# Fitting a helical minibinder to ribonuclease VapC

A leucine lies exposed on the surface of the bacterial ribonuclease VapC, between a cluster of acidic side chains and a short stretch carrying two arginines. This is the target site for a helical minibinder of 63 residues. All structures and binding outcomes here are computed predictions, with nothing measured in an assay.

Target sequence: MIVDASAILAILLEESDGDAMEDKLLSPRQRHAMSPVNYLEAAVKADGLKDTRKGAELNNLLADFGIEIVVVTPEQALLAREAYKQFGKGNHPAKLNLGDCFAYALAKARREPLLFKGDDFRMTDIEAAI

Starting binder: MTRKEKRVLYAPELRIFNKLDNPLRYVKDNPGAFDPESRAAMIAELEAEEDKVEARIKEILAQ

Computed backbone of the complex, before any changes:
């Protein structure tokens, strides 16, 4: 399962849908992966918080759920470019940002469902994990 | 028990599961690297250990 920044932040920040994200990640026989772009997006938000423990807590959550940060390939770069052209902000109601396009690209390249919060990816052809 | 309290208990078990699952996947993905009887025994042992960990996680979640 591919993990978007929005999903792991929902758990970290104890958002209302964080429990549903956690339940989905509690599939121990299933491998989980994240793009480095989405990891950085999550880390920037966690490190910007007044609570200085949140940066370390983010890394602990990744380790606990076995979420691997994987390499970005040329194939993923091309898929992300196509995703932005089709679903990107200013082009489509989905309004995908650059980080979203790399989550999309990784999920497409691996043919795995994406775990995310909100509605933006639901307006795309990506398979939702929830 | 709260979800945070349950997570403190099951997170170590998830880490144990991942440490078992890495060699299990390697053995499964590389059939030519092992004697067939030895490979089958390793898979059975690793799967049995994963099942024990998964059972402990389920027990924690049921509390």
């Amino acid at each position: 399962m591919i993990v978007d920044a929005s999903a792991i932040l929902a758990i970290l920040l104890e958002e209302s849908d964080g429990d549903a994200m956690e339940d989905k990640l509690l599939s121990p026989r299933q491998r989980h992966a994240m793009s480095p772009v989405n990891y950085l997006e999550a880390a920037v938000k966690a490190d910007g918080l007044k609570d200085t423990r949140k940066g370390a807590e983010l890394n602990n959550l990744l380790a606990d759920f076995g979420i691997e940060i994987v390499v970005v390939t040329p194939e993923q770069a091309l898929l992300a470019r196509e995703a932005y052209k089709q679903f990107g902000k200013g082009n489509h109601p989905a309004k995908l940002n650059l980080g979203d396009c790399f989550a999309y690209a990784l999920a497409k390249a691996r043919r795995e469902p994406l775990l995310f919060k909100g509605d933006d990816f639901r307006m795309t052809d990506i398979e939702a994990a929830i | 028990m709260t979800r945070k309290e349950k997570r403190v208990l099951y997170a170590p078990e998830l880490r144990i599961f991942n440490k078992l699952d890495n060699p299990l996947r390697y053995v499964k993905d590389n059939p030519g690297a092992f004697d067939p009887e030895s490979r089958a025994a390793m898979i059975a042992e690793l799967e049995a250990e994963e099942d024990k960990v998964e059972a402990r996680i389920k027990e924690i979640l049921a509390q």

Each step makes one or two mutations in the best design so far and is compared with it. Mutations carry forward only when predicted binding improves.

## Charged contacts and the target's loop

What happens with Arg3Glu and Asp21Asn, both in the binder's first helix? Predicted affinity falls. Binder Arg3 originally forms salt bridges with target Asp19, Glu22 and Asp23, while binder Asp21 pairs with target Arg31. The mutant cannot be placed reliably. A glutamate facing three acids probably repels them, though this step does not separate the two mutations.

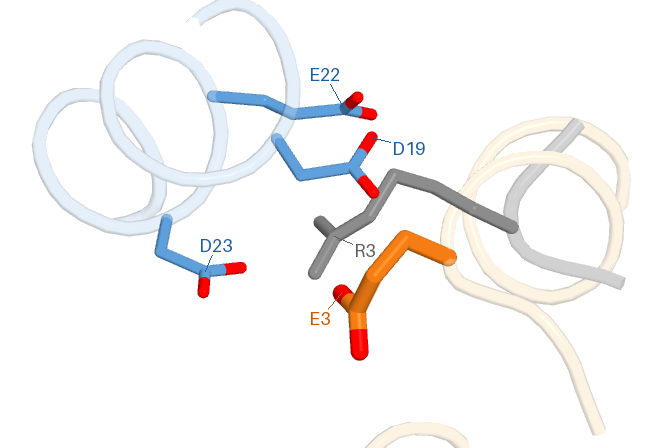
Arg3Glu, with the old side chain in gray, the new one in orange, and target Asp19, Glu22 and Asp23 in blue. Only one of the repeated predictions is pictured each time, with dashes for its possible hydrogen bonds; only those that persist from model to model count as bonds in the text.

How do Arg15Tyr and Asn22Asp fare in the same helix? Predicted affinity stays about level. Binder position 15 gives up its salt bridge to target Asp64, while position 22 trades a hydrogen bond with target Arg31 for a salt bridge. The two effects may cancel.

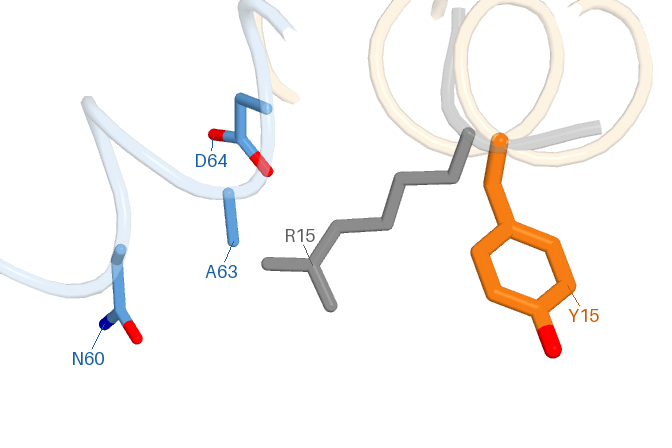
Arg15Tyr beside target Asn60, Ala63 and Asp64.

What does Asp21Asn do alone? It leaves predicted binding essentially unchanged. The neutral amide loses the salt bridge and only grazes target Arg31, so that bridge seems dispensable. This points to Arg3Glu as the likely source of the first step's loss.

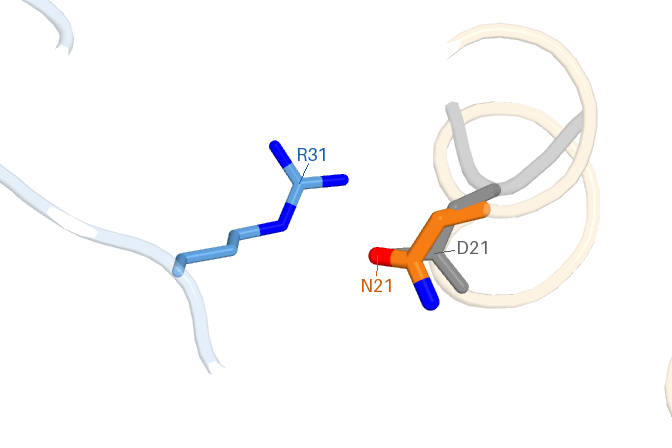
Asp21Asn beside target Arg31.

And if Phe17Gly and Glu50Ala shrink a side chain in each helix? Predicted affinity again holds roughly steady. The binder loses its ring against target Pro28 and Arg29, and Ala50 rests against that arginine where glutamate formed a salt bridge. New contacts may compensate, including a backbone hydrogen bond from binder Glu47 to target Arg29.

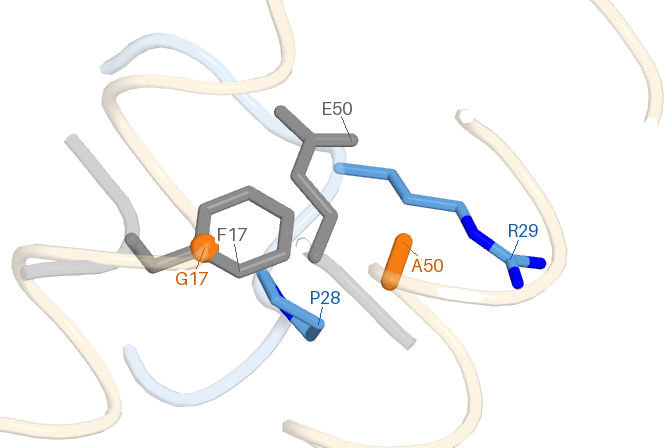
Phe17Gly and Glu50Ala with target Pro28 and Arg29.

## Around target Glu22

What comes of pairing Arg7Lys with Phe17Trp? The result is a predicted loss. Beforehand, binder Arg7 lies against target Leu61 and pairs with target Glu22, while binder Phe17 meets the loop. Afterward there is no dependable bound structure to show which mutation is responsible.

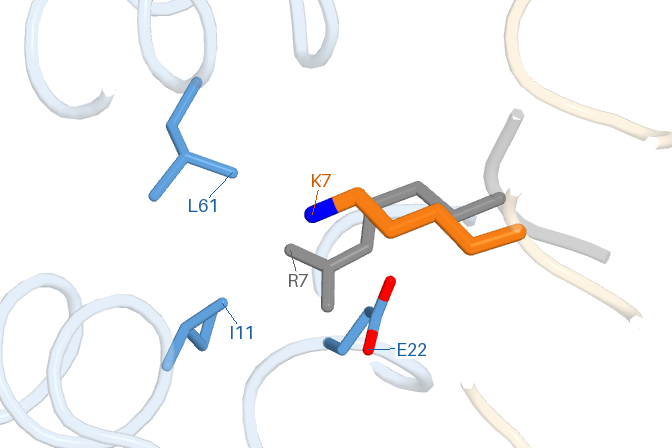
Arg7Lys among target Ile11, Glu22 and Leu61.

How does Arg7Lys behave by itself? This design is also predicted to bind more weakly. Lysine keeps the salt bridge to target Glu22 but loses contact with target Leu61. Positive charge alone appears insufficient, and arginine's longer reach and broad, flat tip may fill this space better.

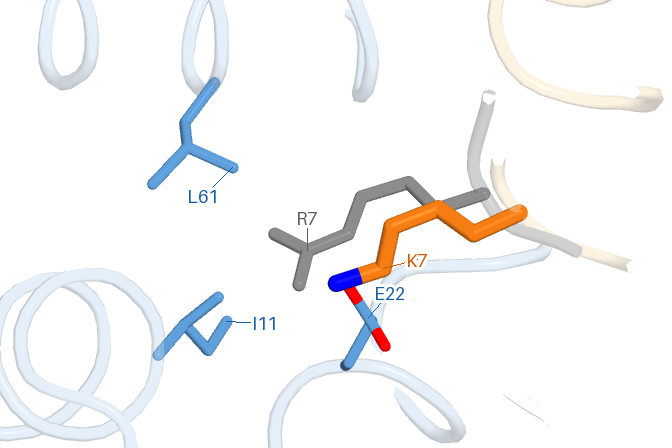
Arg7Lys with target Ile11, Glu22 and Leu61.

One helical turn along, what does Tyr10Leu do? Predicted affinity decreases. Binder Tyr10 hydrogen-bonds to target Glu22 while leaning on target Leu26, and the mutant has no trustworthy placement. Leucine remains hydrophobic, but it probably cannot serve both neighbors without the ring and hydroxyl. The starting binder is still the best design so far.

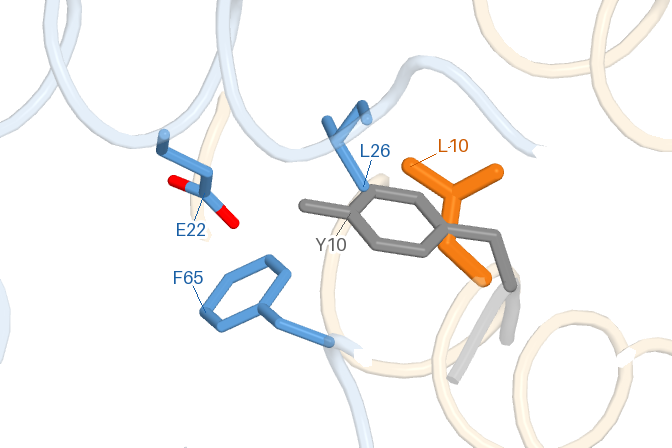
Tyr10Leu near target Glu22, Leu26 and Phe65.

## Along the binder's first helix

Where do Asn18Ser and Arg25Phe lead? They bring a predicted gain, and both are kept. Binder Arg25 hydrogen-bonds to the backbone of target Arg29 but holds its positive charge close to target Arg31. Phenylalanine instead lies across target Arg29, Gln30 and Arg31. Less repulsion and broader packing plausibly explain the gain, since binder position 18 makes little contact either way, but neither mutation is tested alone. Binder Asp29 also gains a salt bridge to target Arg31.

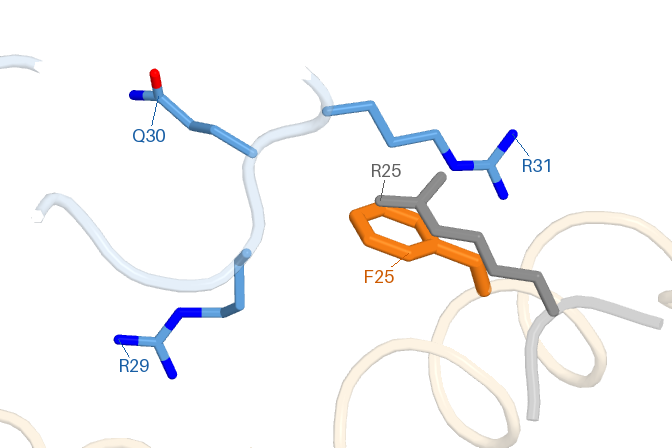
Arg25Phe alongside target Arg29, Gln30 and Arg31.

What follows from Arg3Tyr with Leu14Ile? Predicted affinity falls sharply. Tyrosine cannot replace binder Arg3's salt bridges to the acidic cluster, and isoleucine branches differently from binder Leu14, which nestles against target Leu26, Asp64 and Phe65. Either could matter, and the modelled complex is too uncertain to decide.

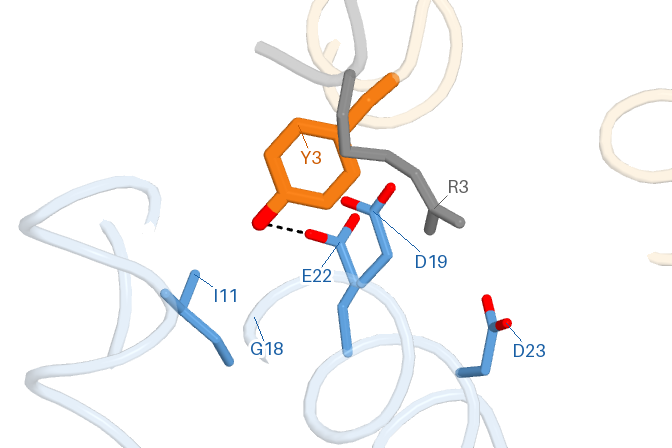
Arg3Tyr near target Asp19, Glu22 and Asp23.

What does Asp21Asn do now that the binder carries Ser18 and Phe25? This time predicted affinity rises, and the mutation stays. In this background binder Asp21 only brushes target Arg29 and Gln30, whereas asparagine hydrogen-bonds to the backbone of target Gln30. An amide can donate a hydrogen bond where a carboxylate cannot, which may be the advantage. A mutation's value can thus depend on its neighbors.

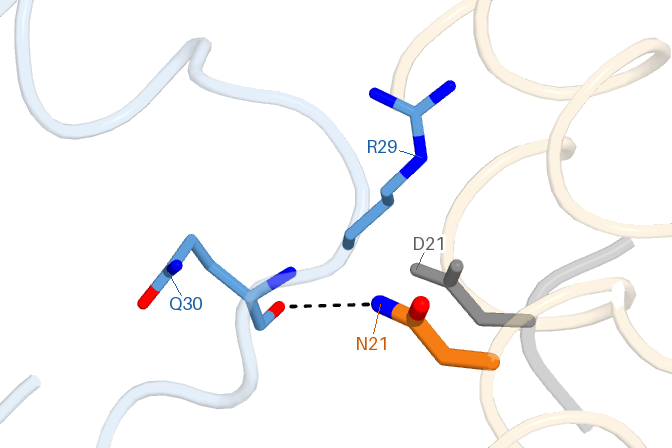
Asp21Asn with target Arg29 and Gln30.

How about Tyr10Phe together with Phe25Glu? The predicted loss is large. Binder Phe10 touches target Leu26 and Phe65 but lacks the hydrogen bond to target Glu22. Binder Glu25 forms a salt bridge with target Arg31 at the expense of the ring's packing along the loop. The new charge pair apparently cannot repay these losses, whose separate costs are unknown.

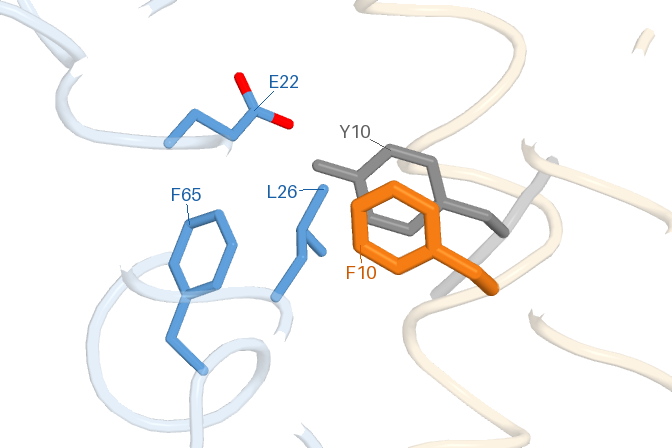
Tyr10Phe among target Glu22, Leu26 and Phe65.

## Target Leu26 and its surroundings

In the second helix, what is the effect of Glu54Met? The design is predicted to bind more tightly, so methionine carries forward. Glutamate contacts target Pro28, while methionine reaches both that proline and target Leu26. A flexible, nonpolar chain seems a better match for this hydrophobic surface, even though binder Leu14 loses its own contact with target Leu26.

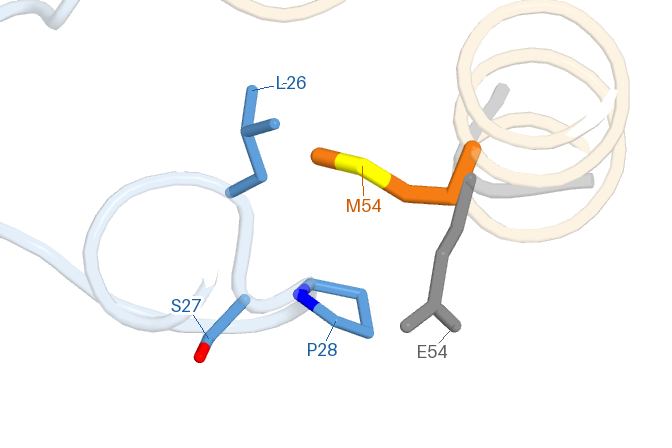
Glu54Met beside target Leu26, Ser27 and Pro28.

What if Leu14His accompanies Asp51Gln? Predicted affinity decreases steeply. Histidine adds a hydrogen bond to the backbone of target Asp64 but puts a polar ring against target Leu26 and Phe65. Meanwhile, binder position 51 loses its salt bridge to target Arg29, and binder Lys28 ends up near that same positive charge. Both mutations may contribute.

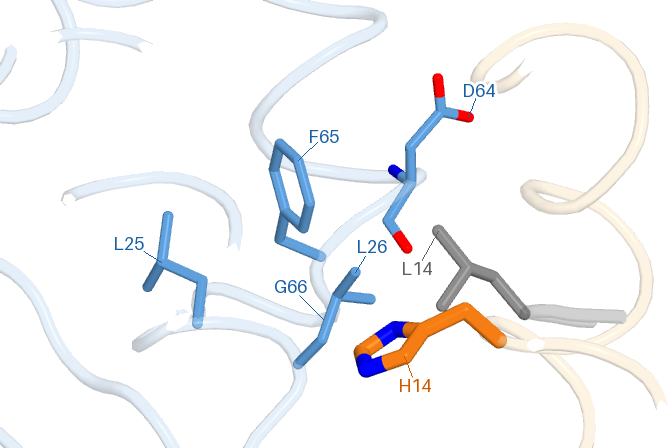
Leu14His near target Leu26, Asp64 and Phe65.

Near the binder's end, how does Leu61Lys turn out? It is predicted to bind far more weakly. The original leucine scarcely meets the target, whereas lysine contacts target Leu26 and forms salt bridges with target Glu22 and Asp23. However, binder Arg3 loses its bridges to those same acids. The lysine seems to displace a more useful partner.

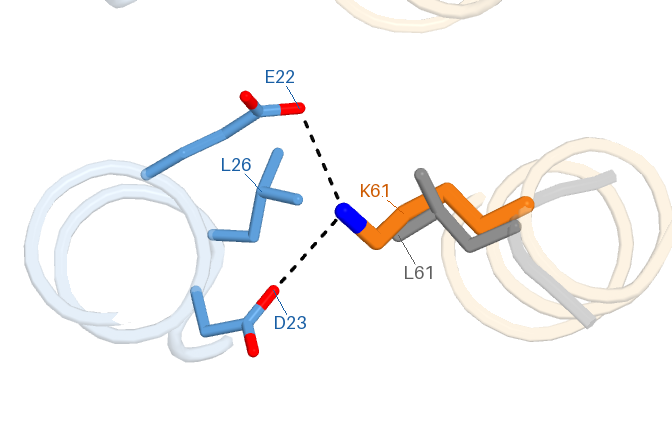
Binder Leu61Lys with target Glu22, Asp23 and Leu26.

What does Leu14Tyr do as a single mutation? Predicted affinity falls. Tyrosine retains leucine's contacts with target Asp64 and Phe65, reaches target Leu26, and hydrogen-bonds to the backbone of target Phe65. Binder Ile57 loses contact with target Leu26, which could reflect crowding, but the contacts do not clearly explain the result.

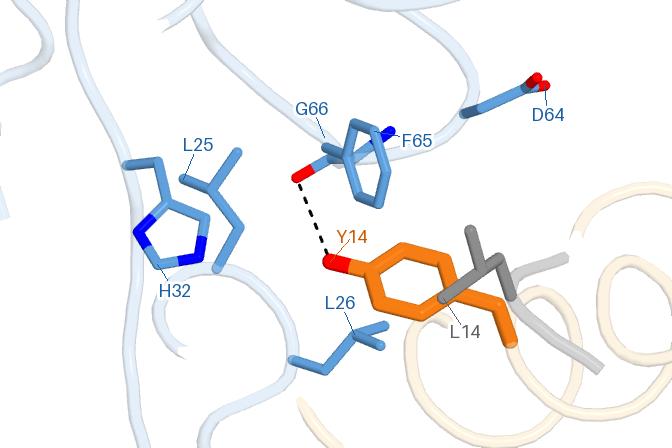
Leu14Tyr among target Leu26, Asp64 and Phe65.

## The edges of the site

How does the binder respond to Ala11Leu and Asp29Glu? Predicted affinity increases, and both mutations are retained. Binder Leu11 settles against target Asp64, which alanine hardly reaches, while binder Glu29 preserves the salt bridge to target Arg31. Added packing is a plausible cause, though the longer acid could also help.

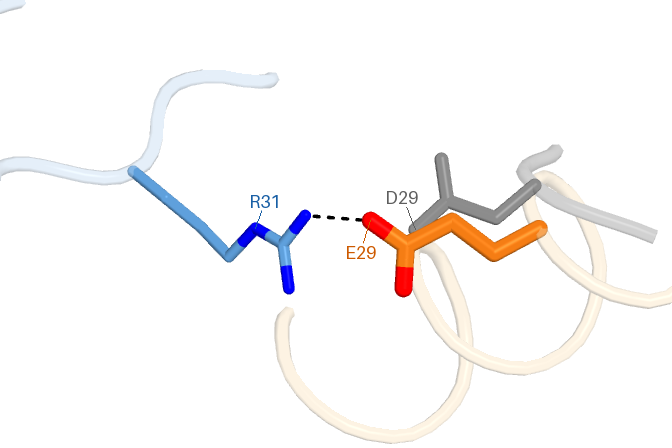
Binder Asp29Glu beside target Arg31.

What do two aromatic mutations, Asn21Phe and Met54Trp, produce? Together they give a large predicted loss. Binder Phe21 rests on target Arg31 but forfeits the hydrogen bond to target Gln30. Tryptophan keeps methionine's partners and adds target Ser27, while binder Phe17 loses contact with target Pro28. The missing bond, the extra bulk or both may be responsible.

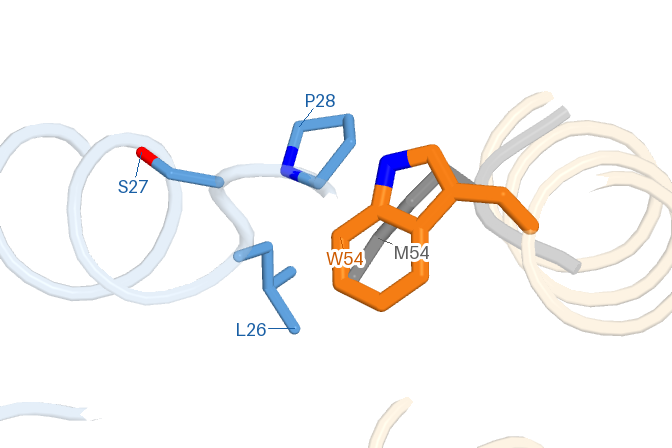
Met54Trp with target Leu26, Ser27 and Pro28.

## The whole interface

The best design overall carries Ala11Leu, Asn18Ser, Asp21Asn, Arg25Phe, Asp29Glu and Glu54Met. It is predicted to bind far more tightly than the starting binder, and its interface is modelled with confidence.

Final binder: MTRKEKRVLYLPELRIFSKLNNPLFYVKENPGAFDPESRAAMIAELEAEEDKVMARIKEILAQ

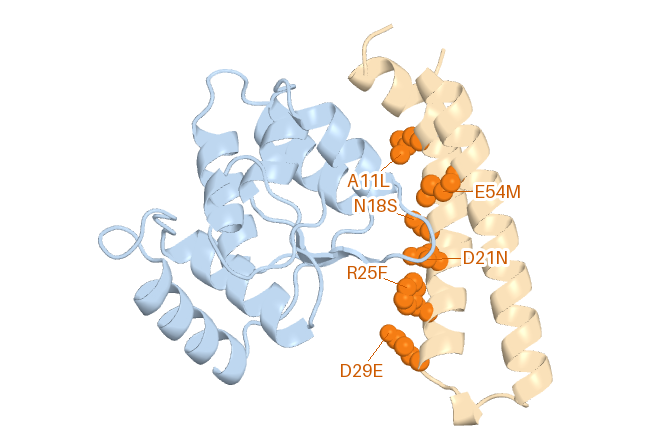
The final complex, with the target in pale blue, the binder in pale orange, and side chains that differ from the start as orange spheres.

At the target's acidic cluster, the predictions favor arginines at binder positions 3 and 7, with Tyr10 linking target Glu22 and Leu26. Across the middle, they favor nonpolar side chains of moderate size: binder Leu14 against target Phe65, Met54 against target Leu26 and Pro28, and possibly Leu11 against target Asp64.

Along the target's loop, the favored binder combines an amide at position 21 for backbone hydrogen bonding with an aromatic ring at 25. Its acids at 29 and 51 pair with target Arg31 and Arg29 respectively, although their individual worth is untested.

The predictions argue against shortening binder Arg7 to lysine, replacing Tyr10 with leucine, enlarging Leu14 to tyrosine, or adding a positive charge that competes with Arg3. Paired mutations also caution against removing the charge at binder position 3 or putting large rings at 21 and 54. On this surface, an added contact seems worthwhile only when it outweighs what it displaces.